# Substitutions in a minibinder against an archaeal AsnC/Lrp protein

The target was an archaeal transcription regulator AsnC/Lrp ligand binding domain-containing protein.

Target sequence: MVIGVTMVNVAPGKEKDVYLAVKGKKGVREVYHVFGEFDFVVIIETSSLSELNKLVDEIRGIEGVTKTQTVIGAEI

Starting binder sequence: SRVFVMPVPRGHLDELRRYIGPYFEMRVRGERVRVRLRAEFEGISDRKWRALLAYLALAANAAQKGDRRRFRGYLEAFARVAAQ

All structures and binding effects here were computed rather than measured, so however plausible they look, they remain predictions.

## R32E and L53F

Consider R32E with L53F: relative to the starting binder, predicted affinity fell sharply. The binder's Leu53, in helix 2, had rested against target Ile3, while Arg32, in strand 3, had no consistent partner. The variant could not be placed reliably on the target. Phenylalanine may have been too bulky beside Ile3, but its effect could not be separated from the charge reversal at position 32. The starting binder remained the parent sequence.

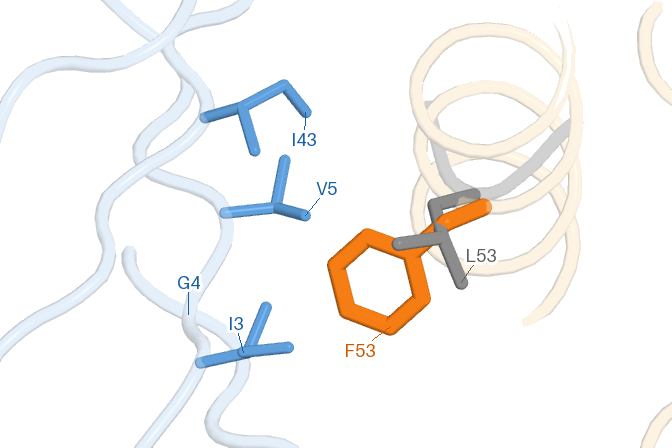
L53F, with the old side chain in gray, the new one in orange, and target Ile3, Gly4, Val5 and Ile43 in blue. Each close-up shows one of several predicted models, with close polar atoms joined by dashes; only those that persist from model to model count as bonds in the text.

## R32A and R50K

When R32A and R50K were introduced into the parent sequence, predicted binding was greatly weakened. Binder Arg50, in helix 2, had lain against target Arg29, Glu30 and Ile43, forming a salt bridge with Glu30 despite the like charge of Arg29. No dependable binding mode emerged for the variant. Lysine kept the charge, so the loss of arginine's broad, flat end group may have mattered, as may the truncation at position 32. Neither substitution was kept.

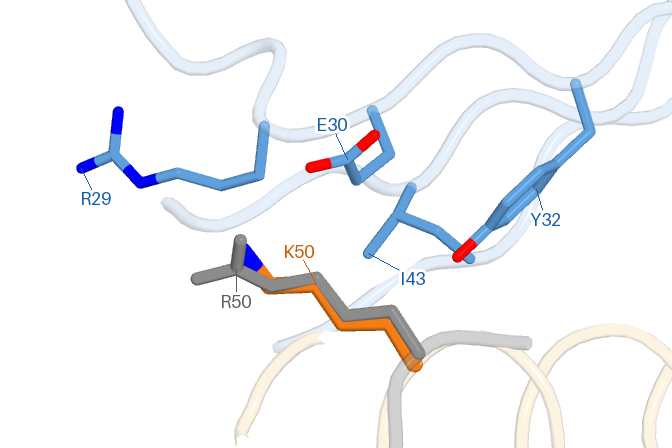
R50K with target Arg29, Glu30, Tyr32 and Ile43.

## A57L and R70L

With A57L and R70L in place, the binder was predicted to fall far short of the parent sequence. Its Ala57, in helix 2, had sat against target Val5 and Val71, whereas Arg70, in helix 3, only grazed target Gly36 and Glu37. The variant's placement was uncertain. An alanine at a close helix-to-sheet contact often leaves little spare room, so crowding by Leu57 was a reasonable suspect. Both substitutions were dropped.

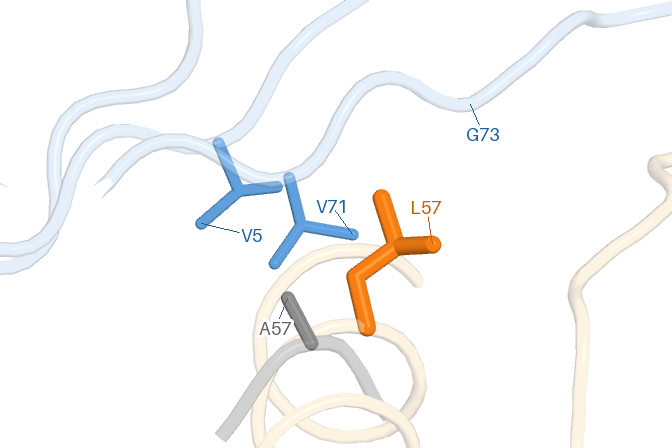
A57L beside target Val5, Val71 and Gly73.

## F4N and N61S

Against the target, the F4N and N61S variant performed far worse in the predictions than the parent sequence. Binder Phe4, in strand 1, had covered target Val5, Val71 and Gly73, and binder Asn61, in helix 2, had met target Met7 and Phe38. The smaller, polar replacements probably left these largely hydrophobic patches poorly covered, although there was no convincing complex to inspect. The parent sequence stood.

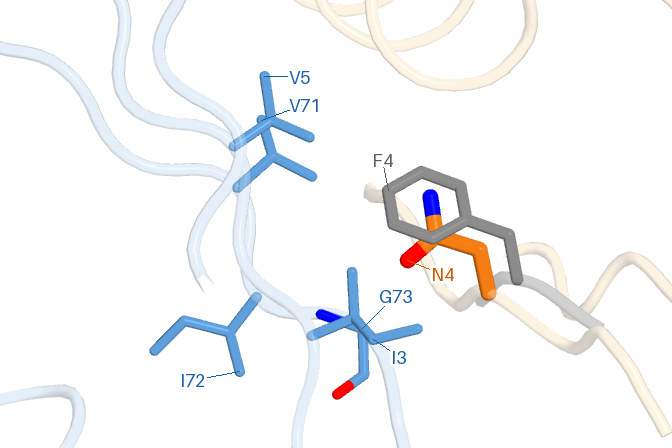
F4N with target Ile3, Val5, Val71, Ile72 and Gly73.

## F4Q and Y74L

Under F4Q and Y74L, the modelled interface became much weaker. The binder's Tyr74, in helix 3, had only brushed target Glu37, so losing the Phe4 ring from the target's valines seemed the likelier cause. Still, the variant found no well-defined position, and an effect of Leu74 on the binder's own fold could not be excluded. The pair was discarded.

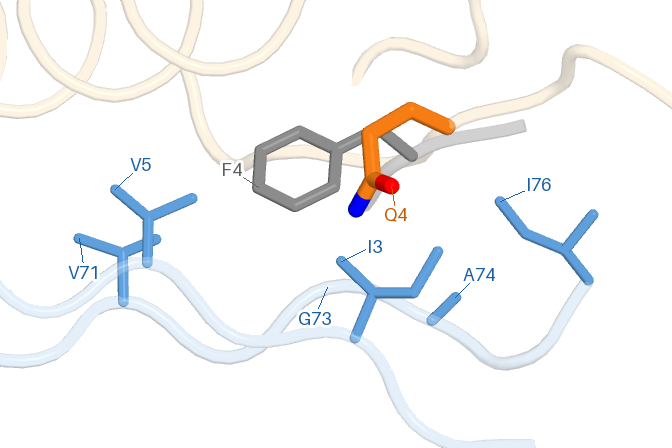
F4Q near target Ile3, Val5, Val71 and Gly73.

## R50Y and L53V

Consider R50Y with L53V, both in helix 2: predicted affinity rose far above that of the parent sequence. Binder Tyr50 preserved arginine's packing against target Arg29, Glu30 and Ile43, extended it to Ile3 and Glu45, and hydrogen-bonded to Glu45. The salt bridge from this position to Glu30 disappeared, but so did the positive charge next to Arg29. Binder Val53 still touched target Ile3, and binder Leu58 gained contact with target Phe38.

A neutral ring with a hydroxyl tip plausibly suited this mixture of hydrophobic and charged residues, and the smaller valine may have made room for it. The gain belonged to the pair, and both were carried into the new parent sequence.

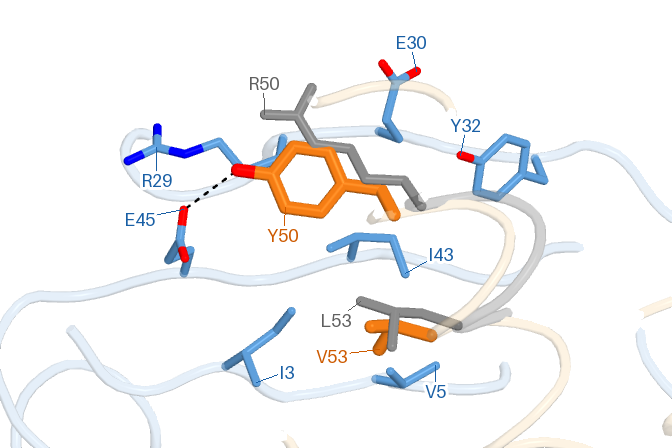
R50Y and L53V with target Ile3, Arg29, Glu30, Ile43 and Glu45.

## N61K and Y74K

When N61K and Y74K entered the new parent sequence, computed binding weakened severely. Binder Asn61 had contacted target Met7 and Phe38 and, in this background, hydrogen-bonded to Gln69. Lys61 merely skimmed target Gln69, Thr70 and Val71. The binder shifted, its Phe4 leaving target Ile3, Val5 and Val71 for Ala74 and Ile76. New salt bridges, from binder Lys74 to target Glu37 and binder Arg32 to target Glu75, apparently could not make up for the displaced packing. Neither lysine was retained.

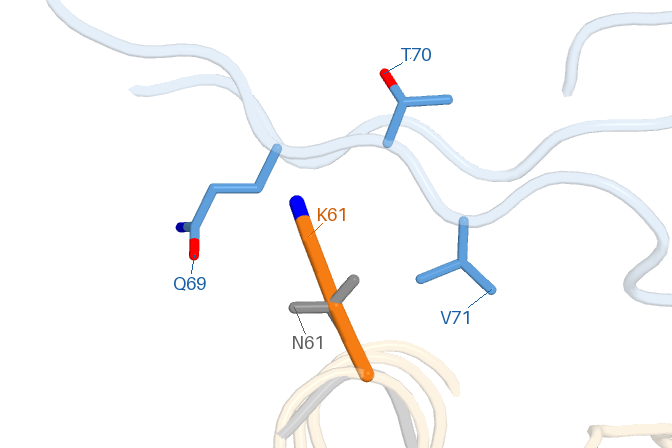
N61K near target Gln69, Thr70 and Val71, with the old binder superimposed on the new pose.

## F4H and R32Y

With F4H and R32Y in place, the binder was predicted to underperform the parent sequence by a wide margin. In the parent sequence, Phe4 lay on target Ile3, Val5, Val71 and Gly73, while Arg32 touched target Ile76 and hydrogen-bonded to the backbone of Ala74. The variant gave no trustworthy complex and was set aside. Histidine, though aromatic, may have been too polar for this patch, and tyrosine may not have reproduced arginine's hydrogen bond.

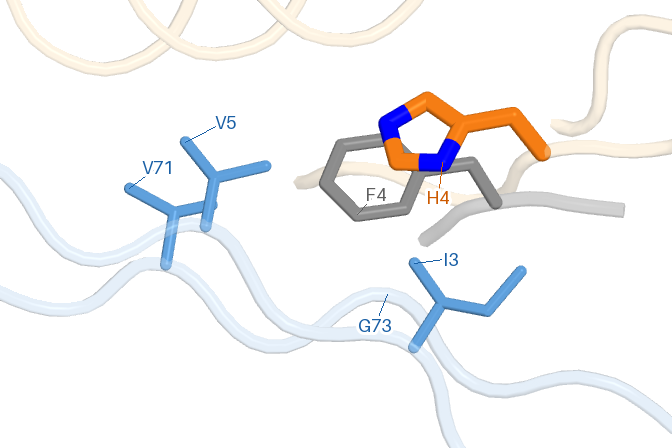
F4H with target Ile3, Val5, Val71 and Gly73.

## A57I and R70H

Against the target, the A57I and R70H variant was predicted to do far worse than the parent sequence. Binder Arg70 had made only glancing contact with target Glu37, while Ala57 sat directly on target Val5 and Val71. As with Leu57, no reliable arrangement was found, which again suggested too little room for a large, branched side chain. The parent sequence was unchanged.

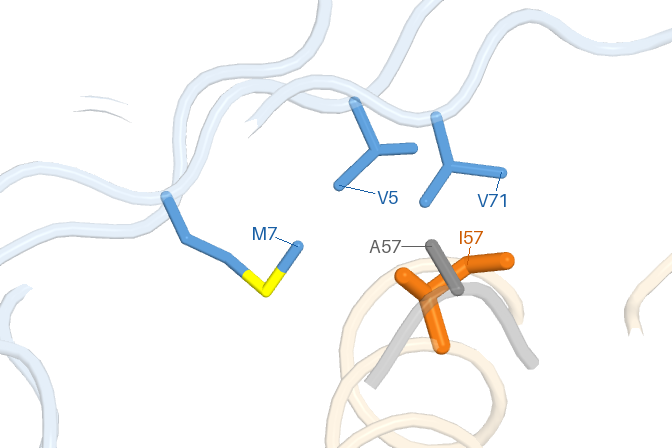
A57I beside target Val5, Met7 and Val71.

## F4V and V5S

Under F4V and V5S, both in strand 1, the predicted interface became weaker. Binder Val4 reached only target Gly73, giving up phenylalanine's contacts with Ile3, Val5 and Val71. The binder's own Val5 had leaned on target Gly73 and Glu75, whereas Ser5 hardly engaged Ile72, Gly73 or Ala74. Binder Met6 picked up target Val71, and binder Arg32 hydrogen-bonded to the backbone of target Ile72, but these gains seemingly did not replace the lost hydrophobic coverage. The pair was not kept.

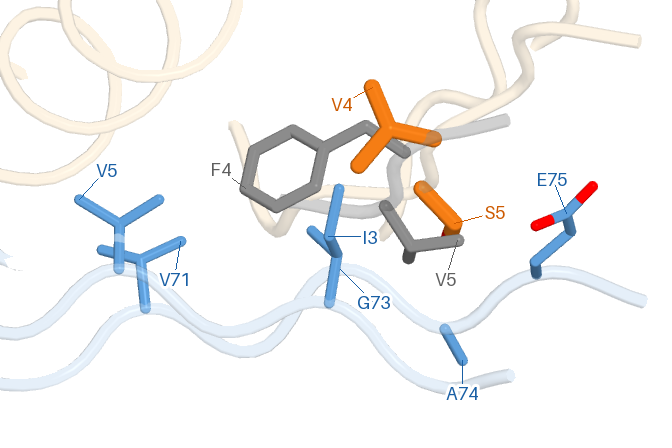
F4V and V5S with target Ile3, Val5, Val71, Gly73, Ala74 and Glu75.

## A51S and A57S

Consider A51S with A57S, both in helix 2: expected affinity dropped far below that of the parent sequence. Binder Ala51 had hydrogen-bonded through its backbone to target Tyr32, and Ser51 also bonded to that residue. Ser57 stayed against target Val5 and Val71. Elsewhere, binder Leu58 lost target Phe38 and binder Arg70 settled against target Glu37. These modest changes did not explain so large a loss, though burying a hydroxyl against valines may have been costly. Both alanines stayed.

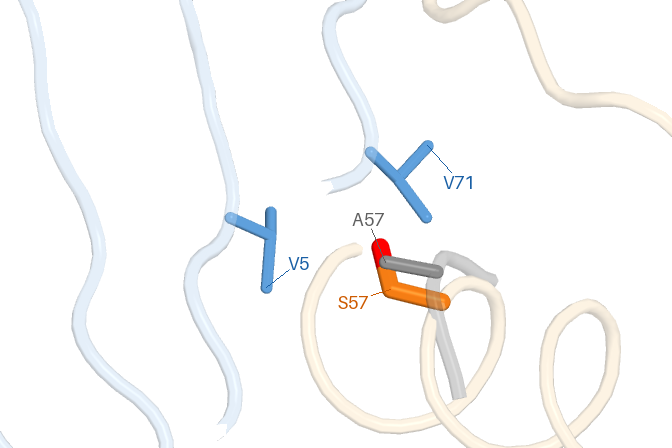
A57S with target Val5 and Val71.

## N61R and K65R

When N61R and K65R were introduced into helix 2, modelled binding was much weaker than for the parent sequence. Binder Arg61 kept the contact with target Phe38 and the hydrogen bond to Gln69, but lost Met7. Binder Arg65 preserved lysine's salt bridge to target Glu37, but not its hydrogen bond to Gln69 or its proximity to Lys67. The binder shifted, as it had with Lys61, suggesting that a long, charged residue fitted poorly at position 61. Neither arginine was adopted.

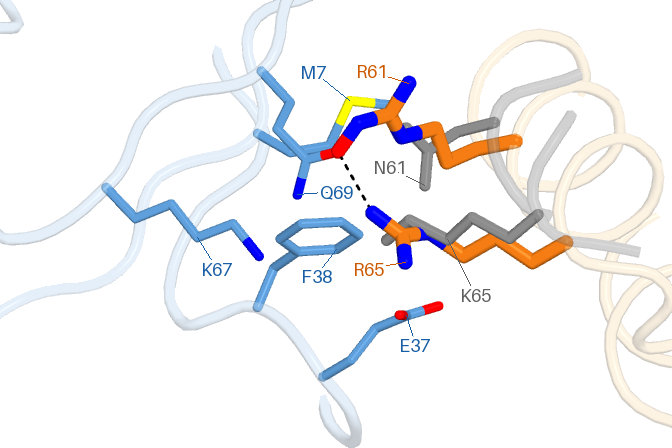
N61R and K65R with target Met7, Glu37, Phe38, Lys67 and Gln69.

## D46E and K65R

With D46E and K65R in place, the binder roughly matched the parent sequence in predicted binding. Position 46, in helix 2, had no lasting target contact with either side chain. Binder Arg65 again held target Glu37 without bonding to Gln69. Glu37 also gained a salt bridge from binder Arg70 and a hydrogen bond from binder Tyr74, while binder Val53 lost target Ile3. The apparent tolerance of K65R pointed to N61R as the main liability in the previous variant. The parent sequence was retained.

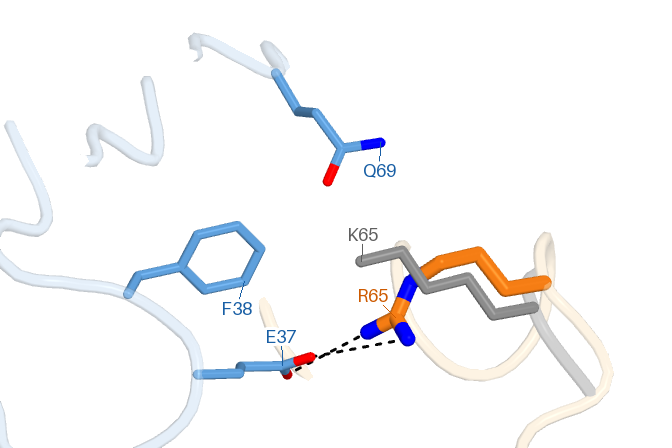
K65R with target Glu37, Phe38 and Gln69.

## H12F and D67N

Against the target, the H12F and D67N variant was predicted to perform better than the parent sequence. Neither binder position 12, in helix 1, nor position 67, in a loop, made persistent target contact before or after. Binder Arg70 gained a salt bridge to target Glu37, and binder Leu58 lost target Phe38. The contacts offered no direct explanation, although removing the negative charge of Asp67 might have freed Arg70 to pair with the target. Both substitutions joined the parent sequence.

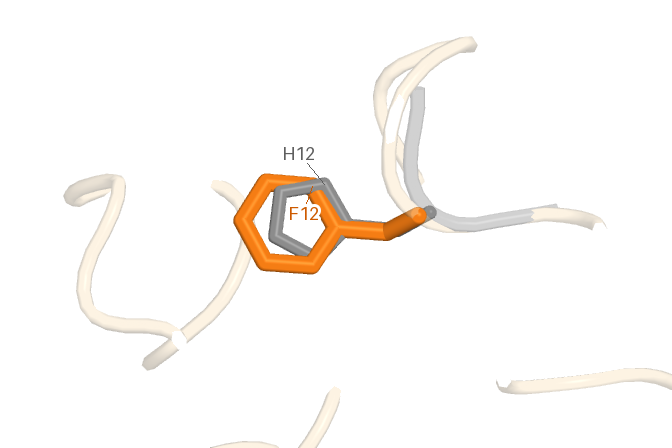
H12F, with no target residue near enough to be drawn.

## R47A and L58V

Under R47A and L58V, both in helix 2, the computed interface became weaker than that of the updated parent sequence. Binder Arg47 had formed a salt bridge with target Glu30, whereas Ala47 only grazed Tyr32. Binder Val58 kept leucine's contacts with target Met7 and Val41 and added Phe35 and Phe38. Binder Tyr55 and Tyr74 also reached Phe35, and Tyr74 hydrogen-bonded to target Glu37, but binder Asn61 lost Phe38. The missing salt bridge may have outweighed the added contacts, though neither substitution was tested alone. Both were dropped.

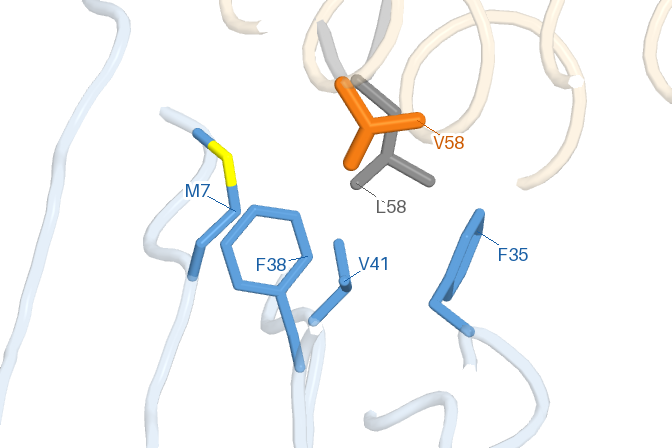
L58V with target Met7, Phe35, Phe38 and Val41.

## A54F and N61L

Consider A54F with N61L, both in helix 2: relative to the parent sequence, predicted affinity was lowered. Binder Phe54 extended alanine's contact with target Tyr32 to Val34 and Val41. Binder Leu61 still met target Met7 and Phe38, but its side chain could not hydrogen-bond to Gln69. Meanwhile, binder Leu58 lost target Val41, binder Phe4 lost target Val71, and binder Lys65 no longer lay near target Lys67. The added bulk may have disturbed existing packing, compounding the lost hydrogen bond. The pair was not carried forward.

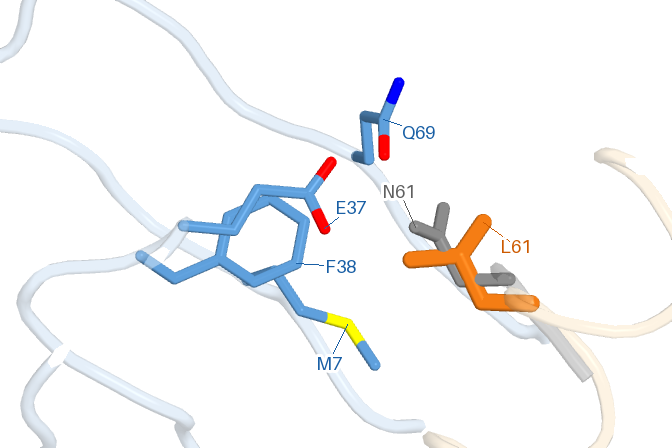
N61L with target Met7, Glu37, Phe38 and Gln69.

## The final design: H12F, R50Y, L53V and D67N

The best design overall combined H12F, R50Y, L53V and D67N. It was predicted to bind far better than the starting binder, and its interface was modelled with confidence.

Final binder sequence: SRVFVMPVPRGFLDELRRYIGPYFEMRVRGERVRVRLRAEFEGISDRKWYALVAYLALAANAAQKGNRRRFRGYLEAFARVAAQ

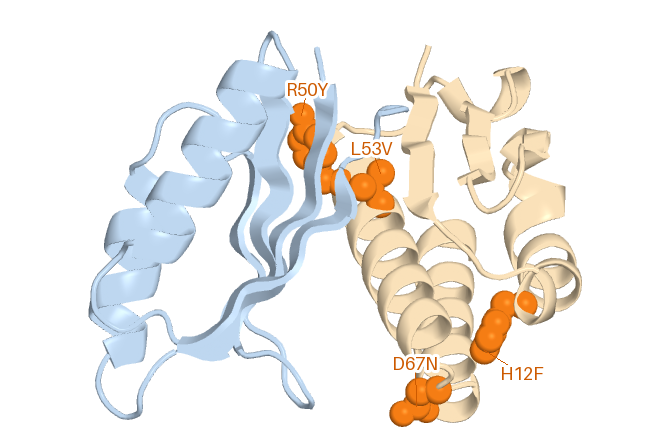
The whole final complex, with the target in pale blue, the binder in pale orange and the side chains that differ from the start as orange spheres.

## What this target wants from a binder

The predictions favored a binder that laid helix 2 and strand 1 across the target's hydrophobic strands. In strand 1, that meant a large, nonpolar ring at Phe4, with Val5 pairing backbone to backbone with target Gly73. In helix 2, it meant small alanines at positions 51, 54 and 57, aliphatic side chains at 53 and 58, and a tyrosine at 50 that both packed and hydrogen-bonded to target Glu45. The compact, neutral Asn61 likewise combined packing with a hydrogen bond, to target Gln69. Positive residues flanked this core, with Arg47 facing target Glu30, and Lys65 and Arg70 facing target Glu37. Arginine also appeared acceptable at 65.

The predictions disfavored variants with smaller or more polar residues at position 4, bulkier or polar ones at 57, any tested replacement of Asn61, or removal of Arg47. Extra contacts were no guarantee of improvement when existing ones were lost. Because all substitutions came in pairs, these preferences remained inferences, best supported at positions 4, 57 and 61, where several variants agreed.